The target is a tetratricopeptide repeat protein from Clostridium sporogenes.

Target sequence: MHIKRTYIYIELLEKIIKIDESDEYLYEEIINGYILLKEFKKAIEYCNRYFEKFKKSEKPYLLIMKIYFINKNRTKFNKVLEKLKESNIILNKDSLNLIKFWLEGEI

Starting minibinder sequence: MSLEEELIEKLERLAKIAKKAGSNGVNILVRIIKIRLFGDPDKKEKEKKSGKYEKIKEAMKSKGYSEEEIDLFEEVEEMLEELLEEEEE

The predicted pose of the binder on its target:
């Protein structure tokens, strides 16, 4: 992993996102970058911004669940999963398989 | 000013151009940055001329980017390479 290059990447994307706030891919890449750096507070902050911009996307839920899976926080992982269930968002197969993978792993 | 500040200024100009080019423009810019920073391990050797960027330039032309916009992309690419050399671990 290129820690220094990941910080450069995030910095550049943070400049781009100020110009084009409507691109989901930018949110995903920034959040995954902070997750790789284990800067989970910043990753969650961007998940909340993603959530405010894209209210019908399951992706910010999955990213927050990923964070809690990595941190082995079963209680918060399950709380996010329940919120996703209550959202009535229809999940695609890949998203369902990812959640199943996390539930079968060590939380 | 610093290389990083110049890079950011040129990047912001390129992002504005990419946004005007349509929904795919910003995505292409991000993919190019990602390739430069994390792409092929061979890029770290720096002895190889990258024909890969010629293919990217052809893709930009097919999407309607002007030569001026492509030149700005090349400047950003060169500044990224220069920055990585300064920050080499």
């Amino acid at each position: 992993m290129h820690i220094k290059r990941t910080y450069i990447y995030i910095e550049l994307l943070e400049k781009i996102i100020k110009i084009d706030e409507s691109d989901e891919y930018l949110y995903e890449e920034i959040i995954n970058g902070y997750i790789l750096l284990k800067e989970f507070k910043k990753a969650i902050e961007y998940c909340n911004r993603y959530f405010e911009k894209f209210k019908k996307s399951e992706k910010p839920y999955l990213l927050i669940m990923k964070i809690y899976f990595i941190n082995k926080n079963r209680t918060k992982f399950n709380k996010v999963l329940e919120k996703l269930k209550e959202s009535n968002i229809i999940l695609n197969k890949d998203s369902l398989n990812l959640i199943k993978f996390w539930l079968e792993g060590e939380i | 000013m610093s290389l990083e500040e110049e890079l950011i200024e040129k990047l912001e100009r390129l992002a504005k151009i990419a946004k005007k080019a349509g929904s795919n423009g910003v995505n292409i810019l991000v993919r190019i940055i990602k390739i430069r920073l994390f792409g092929d391990p061979d890029k770290k050797e720096k002895e190889k001329k990258s024909g890969k960027y010629e293919k990217i330039k052809e893709a930009m032309k097919s999407k309607g980017y002007s030569e001026e916009e492509i030149d700005l992309f090349e400047e950003v690419e060169e500044m990224l390479e220069e920055l990585l050399e300064e920050e080499e671990e």

All structures and binding outcomes here are computed predictions, with no affinity measurements behind them.

Would you expect the binder mutations A15→H and I33→M to destabilise the complex?

Prediction: Yes, it is likely much less stable than with the starting design. A15, in the binder's helix 1, sits against target I16 and I19, while I33, in helix 2, meets target Y9. The variant cannot be placed reliably on the target. Histidine may be too bulky for alanine's space, but either mutation could be responsible. The starting design remains the running best.

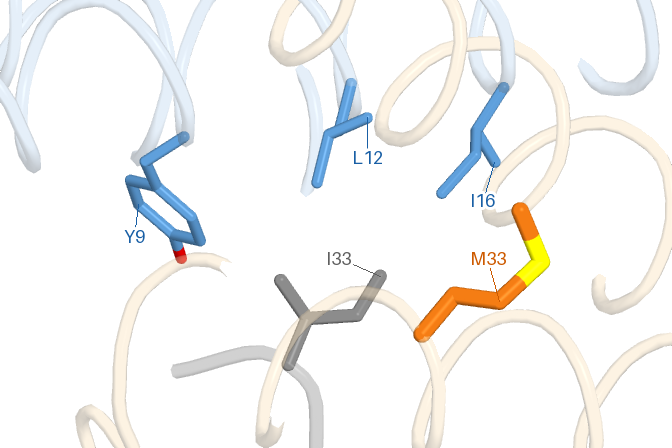
I33→M near target Y9, L12 and I16, with the variant overlaid on the earlier pose (old side chain gray, new orange, target residues blue). The close-ups each come from a single predicted structure, whose polar contacts are dashed; a bond that most other predictions lack is treated as absent in the text.

Is L7→V deleterious to binding?

Prediction: Yes, it is deleterious. Binder L7, in helix 1, rests on target L12, and with valine the binding position becomes uncertain. The shorter side chain may fail to reach its hydrophobic partner. L7 stays.

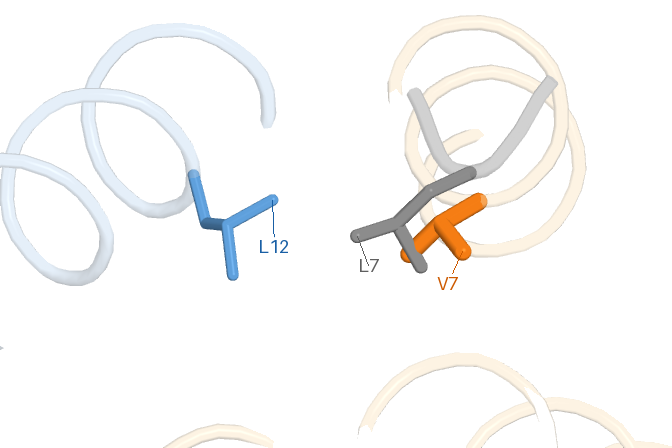
L7→V beside target L12.

Is L11→V enhancing, neutral or detrimental for affinity?

Prediction: Strongly enhancing. Both side chains at this helix 1 position touch target L12 and I16. Elsewhere, binder I8 gains target E11, binder E12 gains target K15, and binder N27 forms a backbone hydrogen bond with target D23, while binder K19 leaves target D20. Valine may let the helices settle together more closely. This variant becomes the running best.

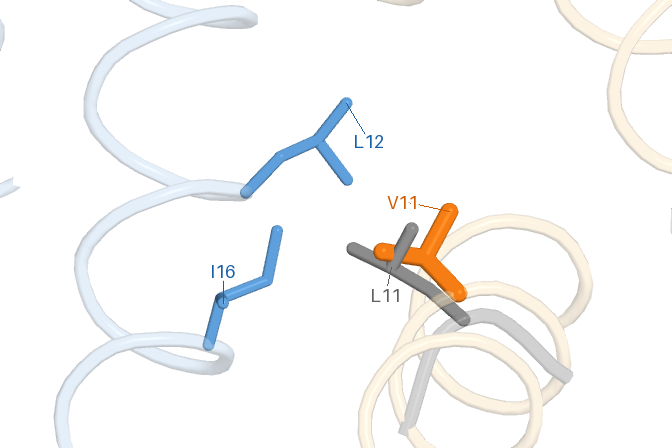
L11→V beside target L12 and I16.

Does L29→W leave binding unchanged?

Prediction: No, binding falls sharply. Binder L29, in helix 2, only grazes target I16, and tryptophan leaves no dependable binding arrangement. Its large ring may crowd the interface or the binder's own core. L29 stays.

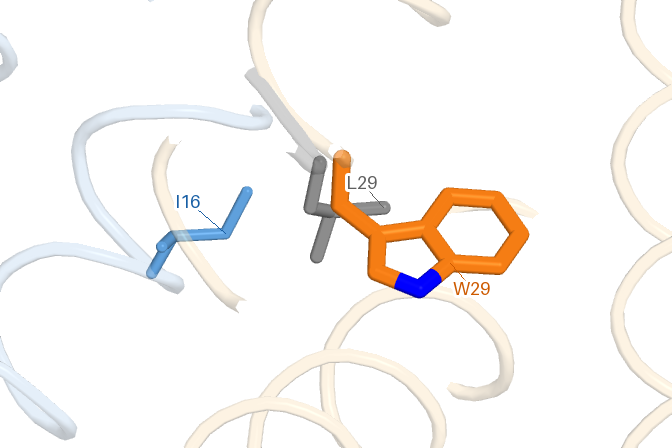
L29→W near target I16.

Would you expect F38→M with L84→V to destabilise the complex?

Prediction: No, the complex is likely stabilised. In the binder's helix 2, methionine keeps phenylalanine's contacts with target T6 and Y9 but gives up H2 and R5. In helix 5, valine touches target R5 as leucine did. Binder I8 gains target L12 and binder E87 gains target H2, though helix 1 loses some contact with target I19. Slimmer side chains may fit better here, but the credit cannot be divided. Both enter the running best.

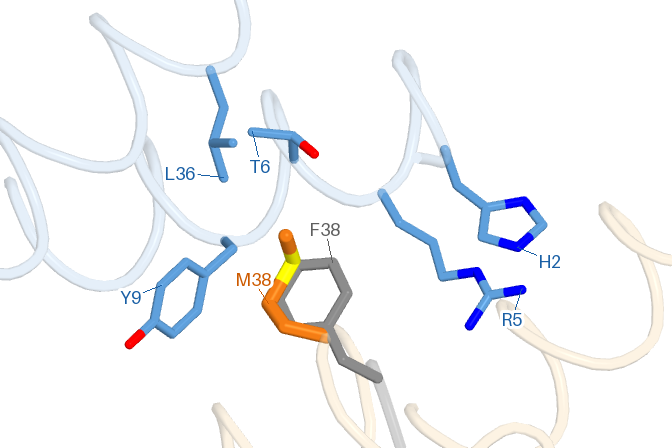
F38→M with target H2, R5, T6, Y9 and L36.

Is the combination of L7→Y and M38→V deleterious to binding?

Prediction: Yes, severely. Tyrosine only brushes target L12, which leucine held against the binder, while valine retains target T6 and Y9. Binder L37 also loses its backbone hydrogen bond with target R5. A poorly fitting ring is a plausible cause, though valine may contribute. Neither is kept.

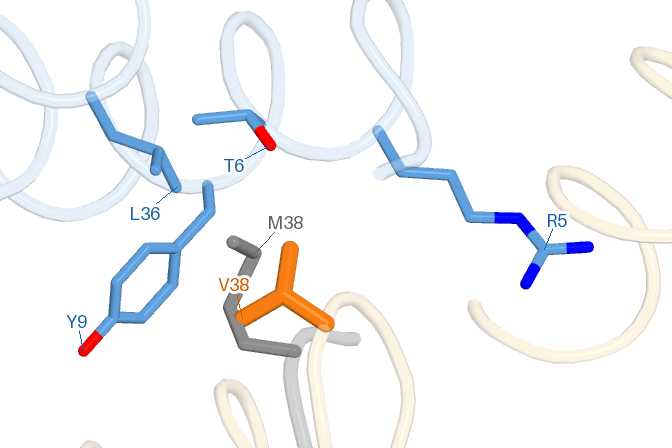
M38→V with target R5, T6, Y9 and L36.

How would you classify V30→A with E87→F: enhancing, neutral or detrimental?

Prediction: Neutral. Binder V30, in helix 2, meets target L13, I16, Y25 and L26, whereas alanine reaches only Y25. In helix 5, phenylalanine gives up glutamate's salt bridge with target R5 but lies against target K4, R5 and I8. The new packing could offset the losses, or both mutations could matter little. The running best stands.

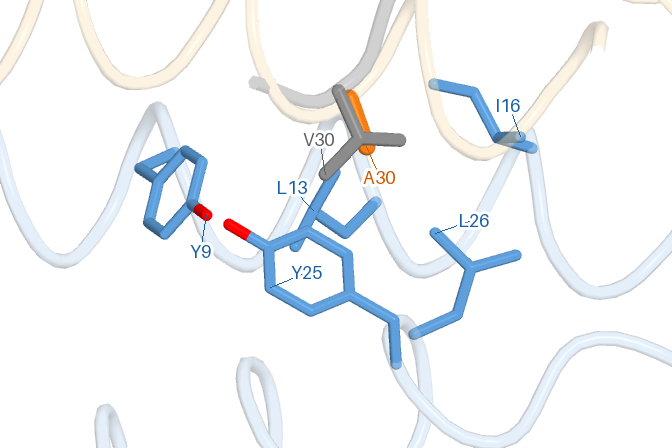
V30→A with target Y9, L13, I16, Y25 and L26.

Does L7→W leave binding unchanged?

Prediction: No, binding drops steeply. Tryptophan makes no lasting contact with the target, so leucine's hold on target L12 disappears. Binder I8 also loses target E11 and L12, and binder L37 loses its backbone hydrogen bond with target R5. Together with valine and tyrosine, this suggests that position 7 needs leucine's particular length and shape. L7 stays.

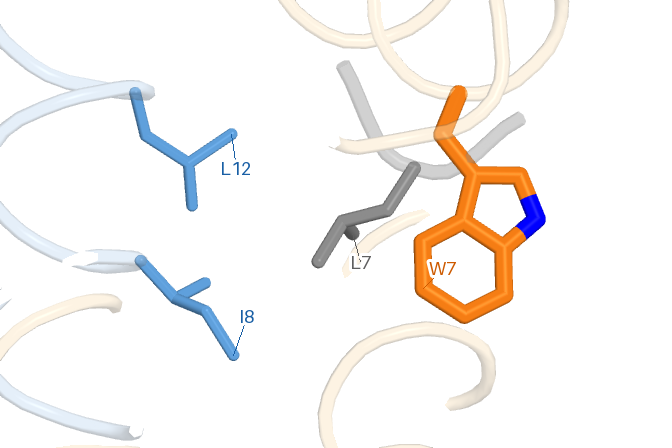
L7→W near target I8 and L12.

Would you expect L37→N with V84→L to destabilise the complex?

Prediction: Yes, probably by a wide margin. Binder L37, in helix 2, touches target Y9 and makes a backbone hydrogen bond with target R5. Asparagine still meets Y9 and bonds to R5's backbone, and leucine at 84 still touches R5, so these contacts do not explain the drop. Burying a polar amide may be costly, as may undoing the earlier change at 84. Both are discarded.

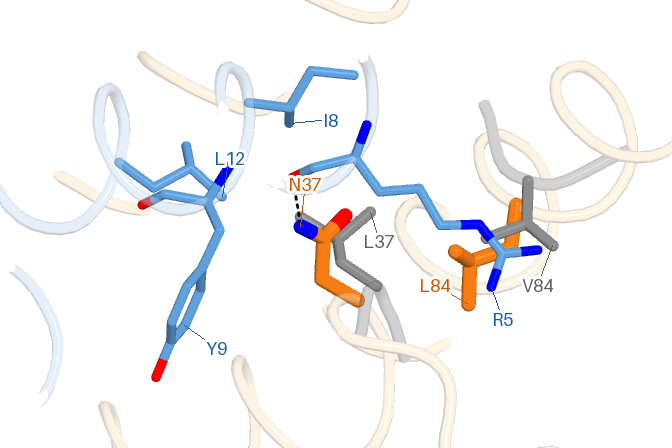
L37→N and V84→L with target R5, I8, Y9 and L12.

Is E4→M deleterious to binding?

Prediction: No, it is neutral. Binder E4, in helix 1, touches target I8, and methionine extends to target E11 and L12 as well. Binder I8 loses target L12, however, so some of the added contact may simply replace existing packing. E4 stays.

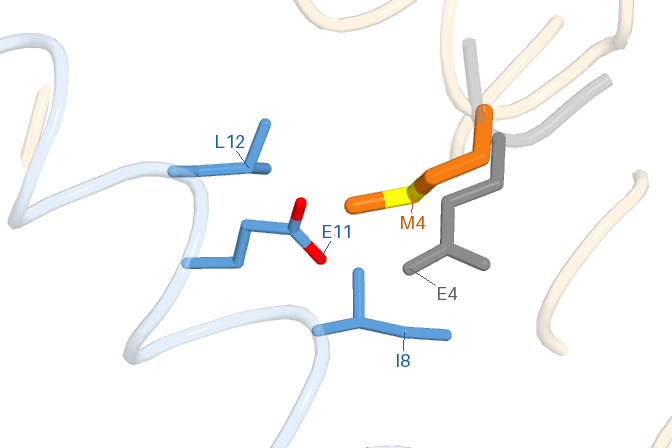
E4→M beside target I8, E11 and L12.

Would you class L37→W as enhancing, neutral or detrimental for affinity?

Prediction: Detrimental. Tryptophan keeps target Y9, hydrogen-bonds to the backbone of target R5, and adds packing against R5 and target I8. Meanwhile binder L83 loses target I8. The ring may wedge its neighbours aside, so that touching more of the target gives a poorer fit. L37 stays.

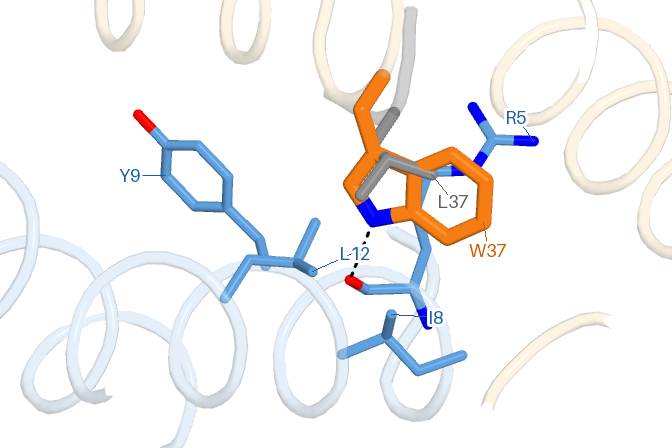
L37→W with target R5, I8, Y9 and L12.

Do K34→F and R36→M leave binding unchanged?

Prediction: No, binding goes down. Binder K34, in helix 2, lies along target Y9 and forms a salt bridge with target E29. Phenylalanine keeps only Y9. Neither side chain at binder position 36 engages the target consistently. The lost charge pair is the likelier cause, although an indirect effect of methionine remains possible. Neither mutation is kept.

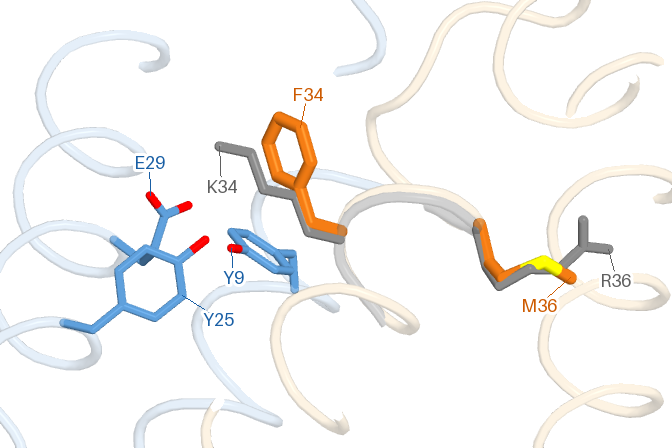
K34→F and R36→M with target Y9, Y25 and E29.

Would you expect L83→V with E87→D to destabilise the complex?

Prediction: No, the complex is likely stabilised. Both lie in the binder's helix 5. Leucine rests on target I8, whereas valine only skims it and target R5. Aspartate preserves glutamate's salt bridge with R5 but lets go of target H2. Shorter side chains may seat the helix more comfortably, though neither mutation is tested alone. Both join the running best.

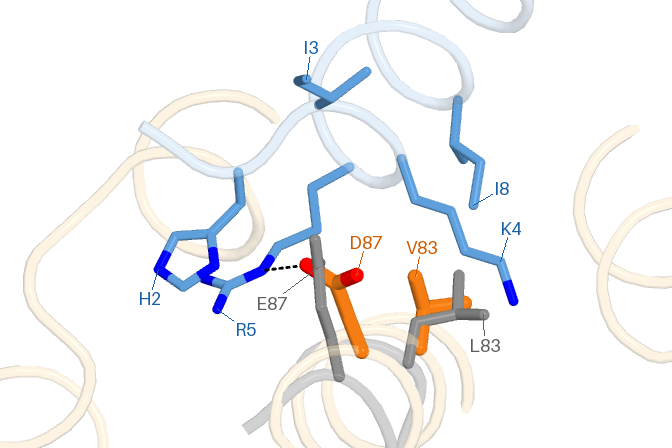
E87→D and L83→V with target H2, I3, K4, R5 and I8.

Is pairing L37→F with E88→Y deleterious to binding?

Prediction: Yes, it is deleterious. Phenylalanine keeps leucine's interactions and adds packing against target R5, I8 and L12. In helix 5, tyrosine trades a salt bridge with R5 for contact with R5 and target H2. Crowding at 37, the lost charge, or both could be responsible. The running best is unchanged.

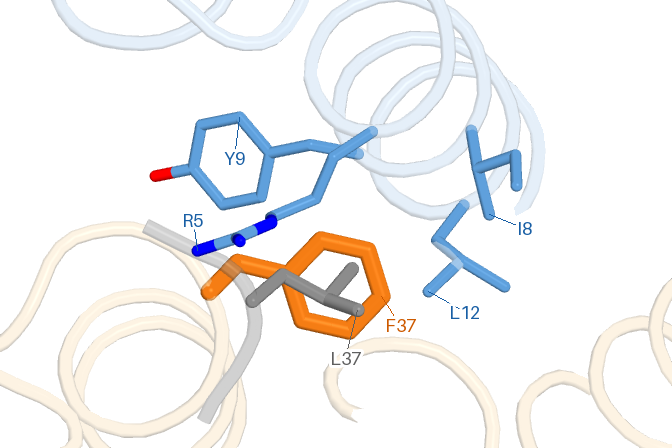
L37→F with target R5, I8, Y9 and L12.

Is the effect of R31→D on affinity enhancing, neutral or detrimental?

Prediction: Neutral. Binder R31, in helix 2, touches target Y25, and aspartate adds a hydrogen bond to that tyrosine. Binder N27 loses its hydrogen bond with target D23 and binder V30 loses target I16, which may cancel the gain. R31 stays.

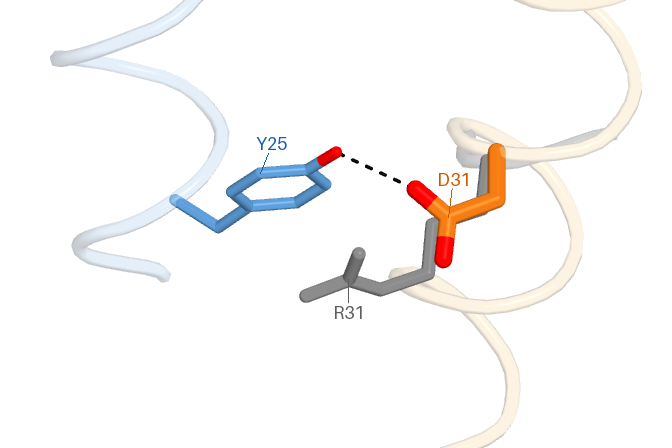
R31→D beside target Y25.

Do S23→T and S66→T leave binding unchanged?

Prediction: Yes, essentially unchanged. Both positions lie in binder loops with no persistent target contact before or after, so an extra methyl group probably has little to act on. The serines stay.

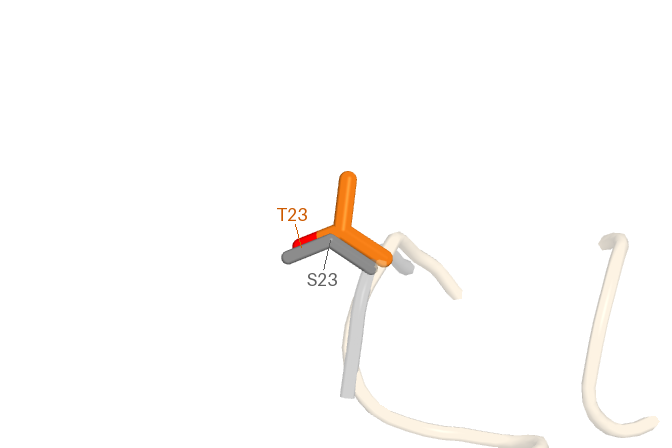
S23→T, with no target residue close enough to show.

Would you expect K16→W to destabilise the complex?

Prediction: No, stability likely stays about the same. Lysine and tryptophan at this helix 1 position both touch target I19. The ring finds no new partner and may offer little beyond lysine's hydrocarbon stem. K16 stays.

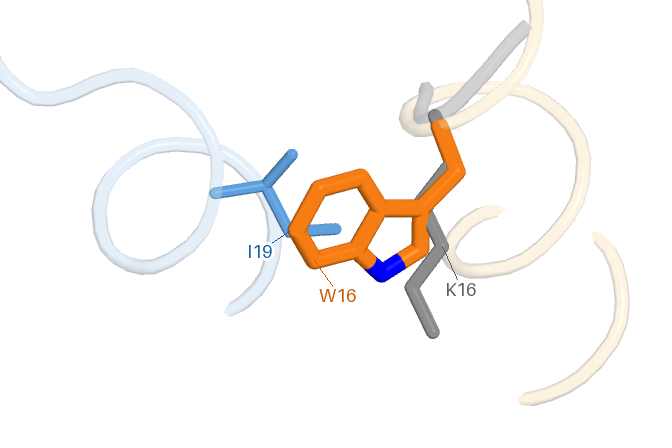
K16→W beside target I19.

The best design overall comes from round 13 and carries L11→V, F38→M, L83→V, L84→V and E87→D. It is predicted to bind far better than the starting design, with a confidently modelled interface.

Final sequence: MSLEEELIEKVERLAKIAKKAGSNGVNILVRIIKIRLMGDPDKKEKEKKSGKYEKIKEAMKSKGYSEEEIDLFEEVEEMLEEVVEEDEE

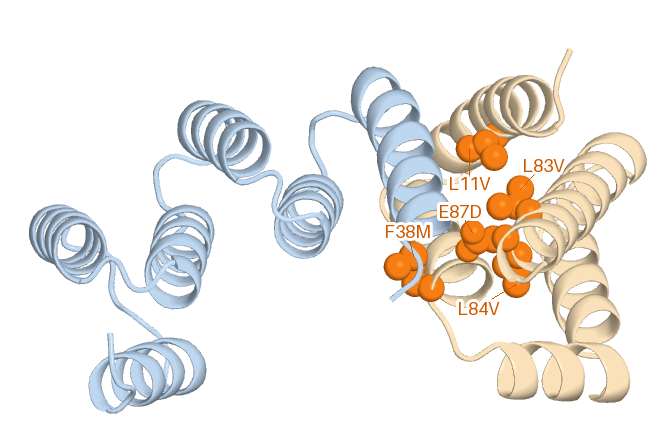
The final complex, with the target pale blue, the binder pale orange and side chains that differ from the start shown as orange spheres.

For this target, the predictions favor modestly sized nonpolar side chains along its hydrophobic helical face. In the binder's helix 1, that means L7 against target L12, V11 against target L12 and I16, and probably a small residue at 15. In helix 2, V30 covers target L13, I16, Y25 and L26, while I33, L37 and M38 gather around target Y9.

They also favor complementary charges around that patch: binder K34 for target E29, and binder D87 and E88 for target R5, with compact valines at 83 and 84. These preferences, like the one for M38, rest on paired mutations and are less certain.

Avoid tryptophan at binder positions 7, 29 and 37 and valine at 7, and be wary of other rings at 7 or 37 and of a polar residue at 37. The changes tried at 4, 16, 31 and in the loops bring no predicted gain. Throughout, a well-fitting side chain appears to matter more than one that touches more of the target.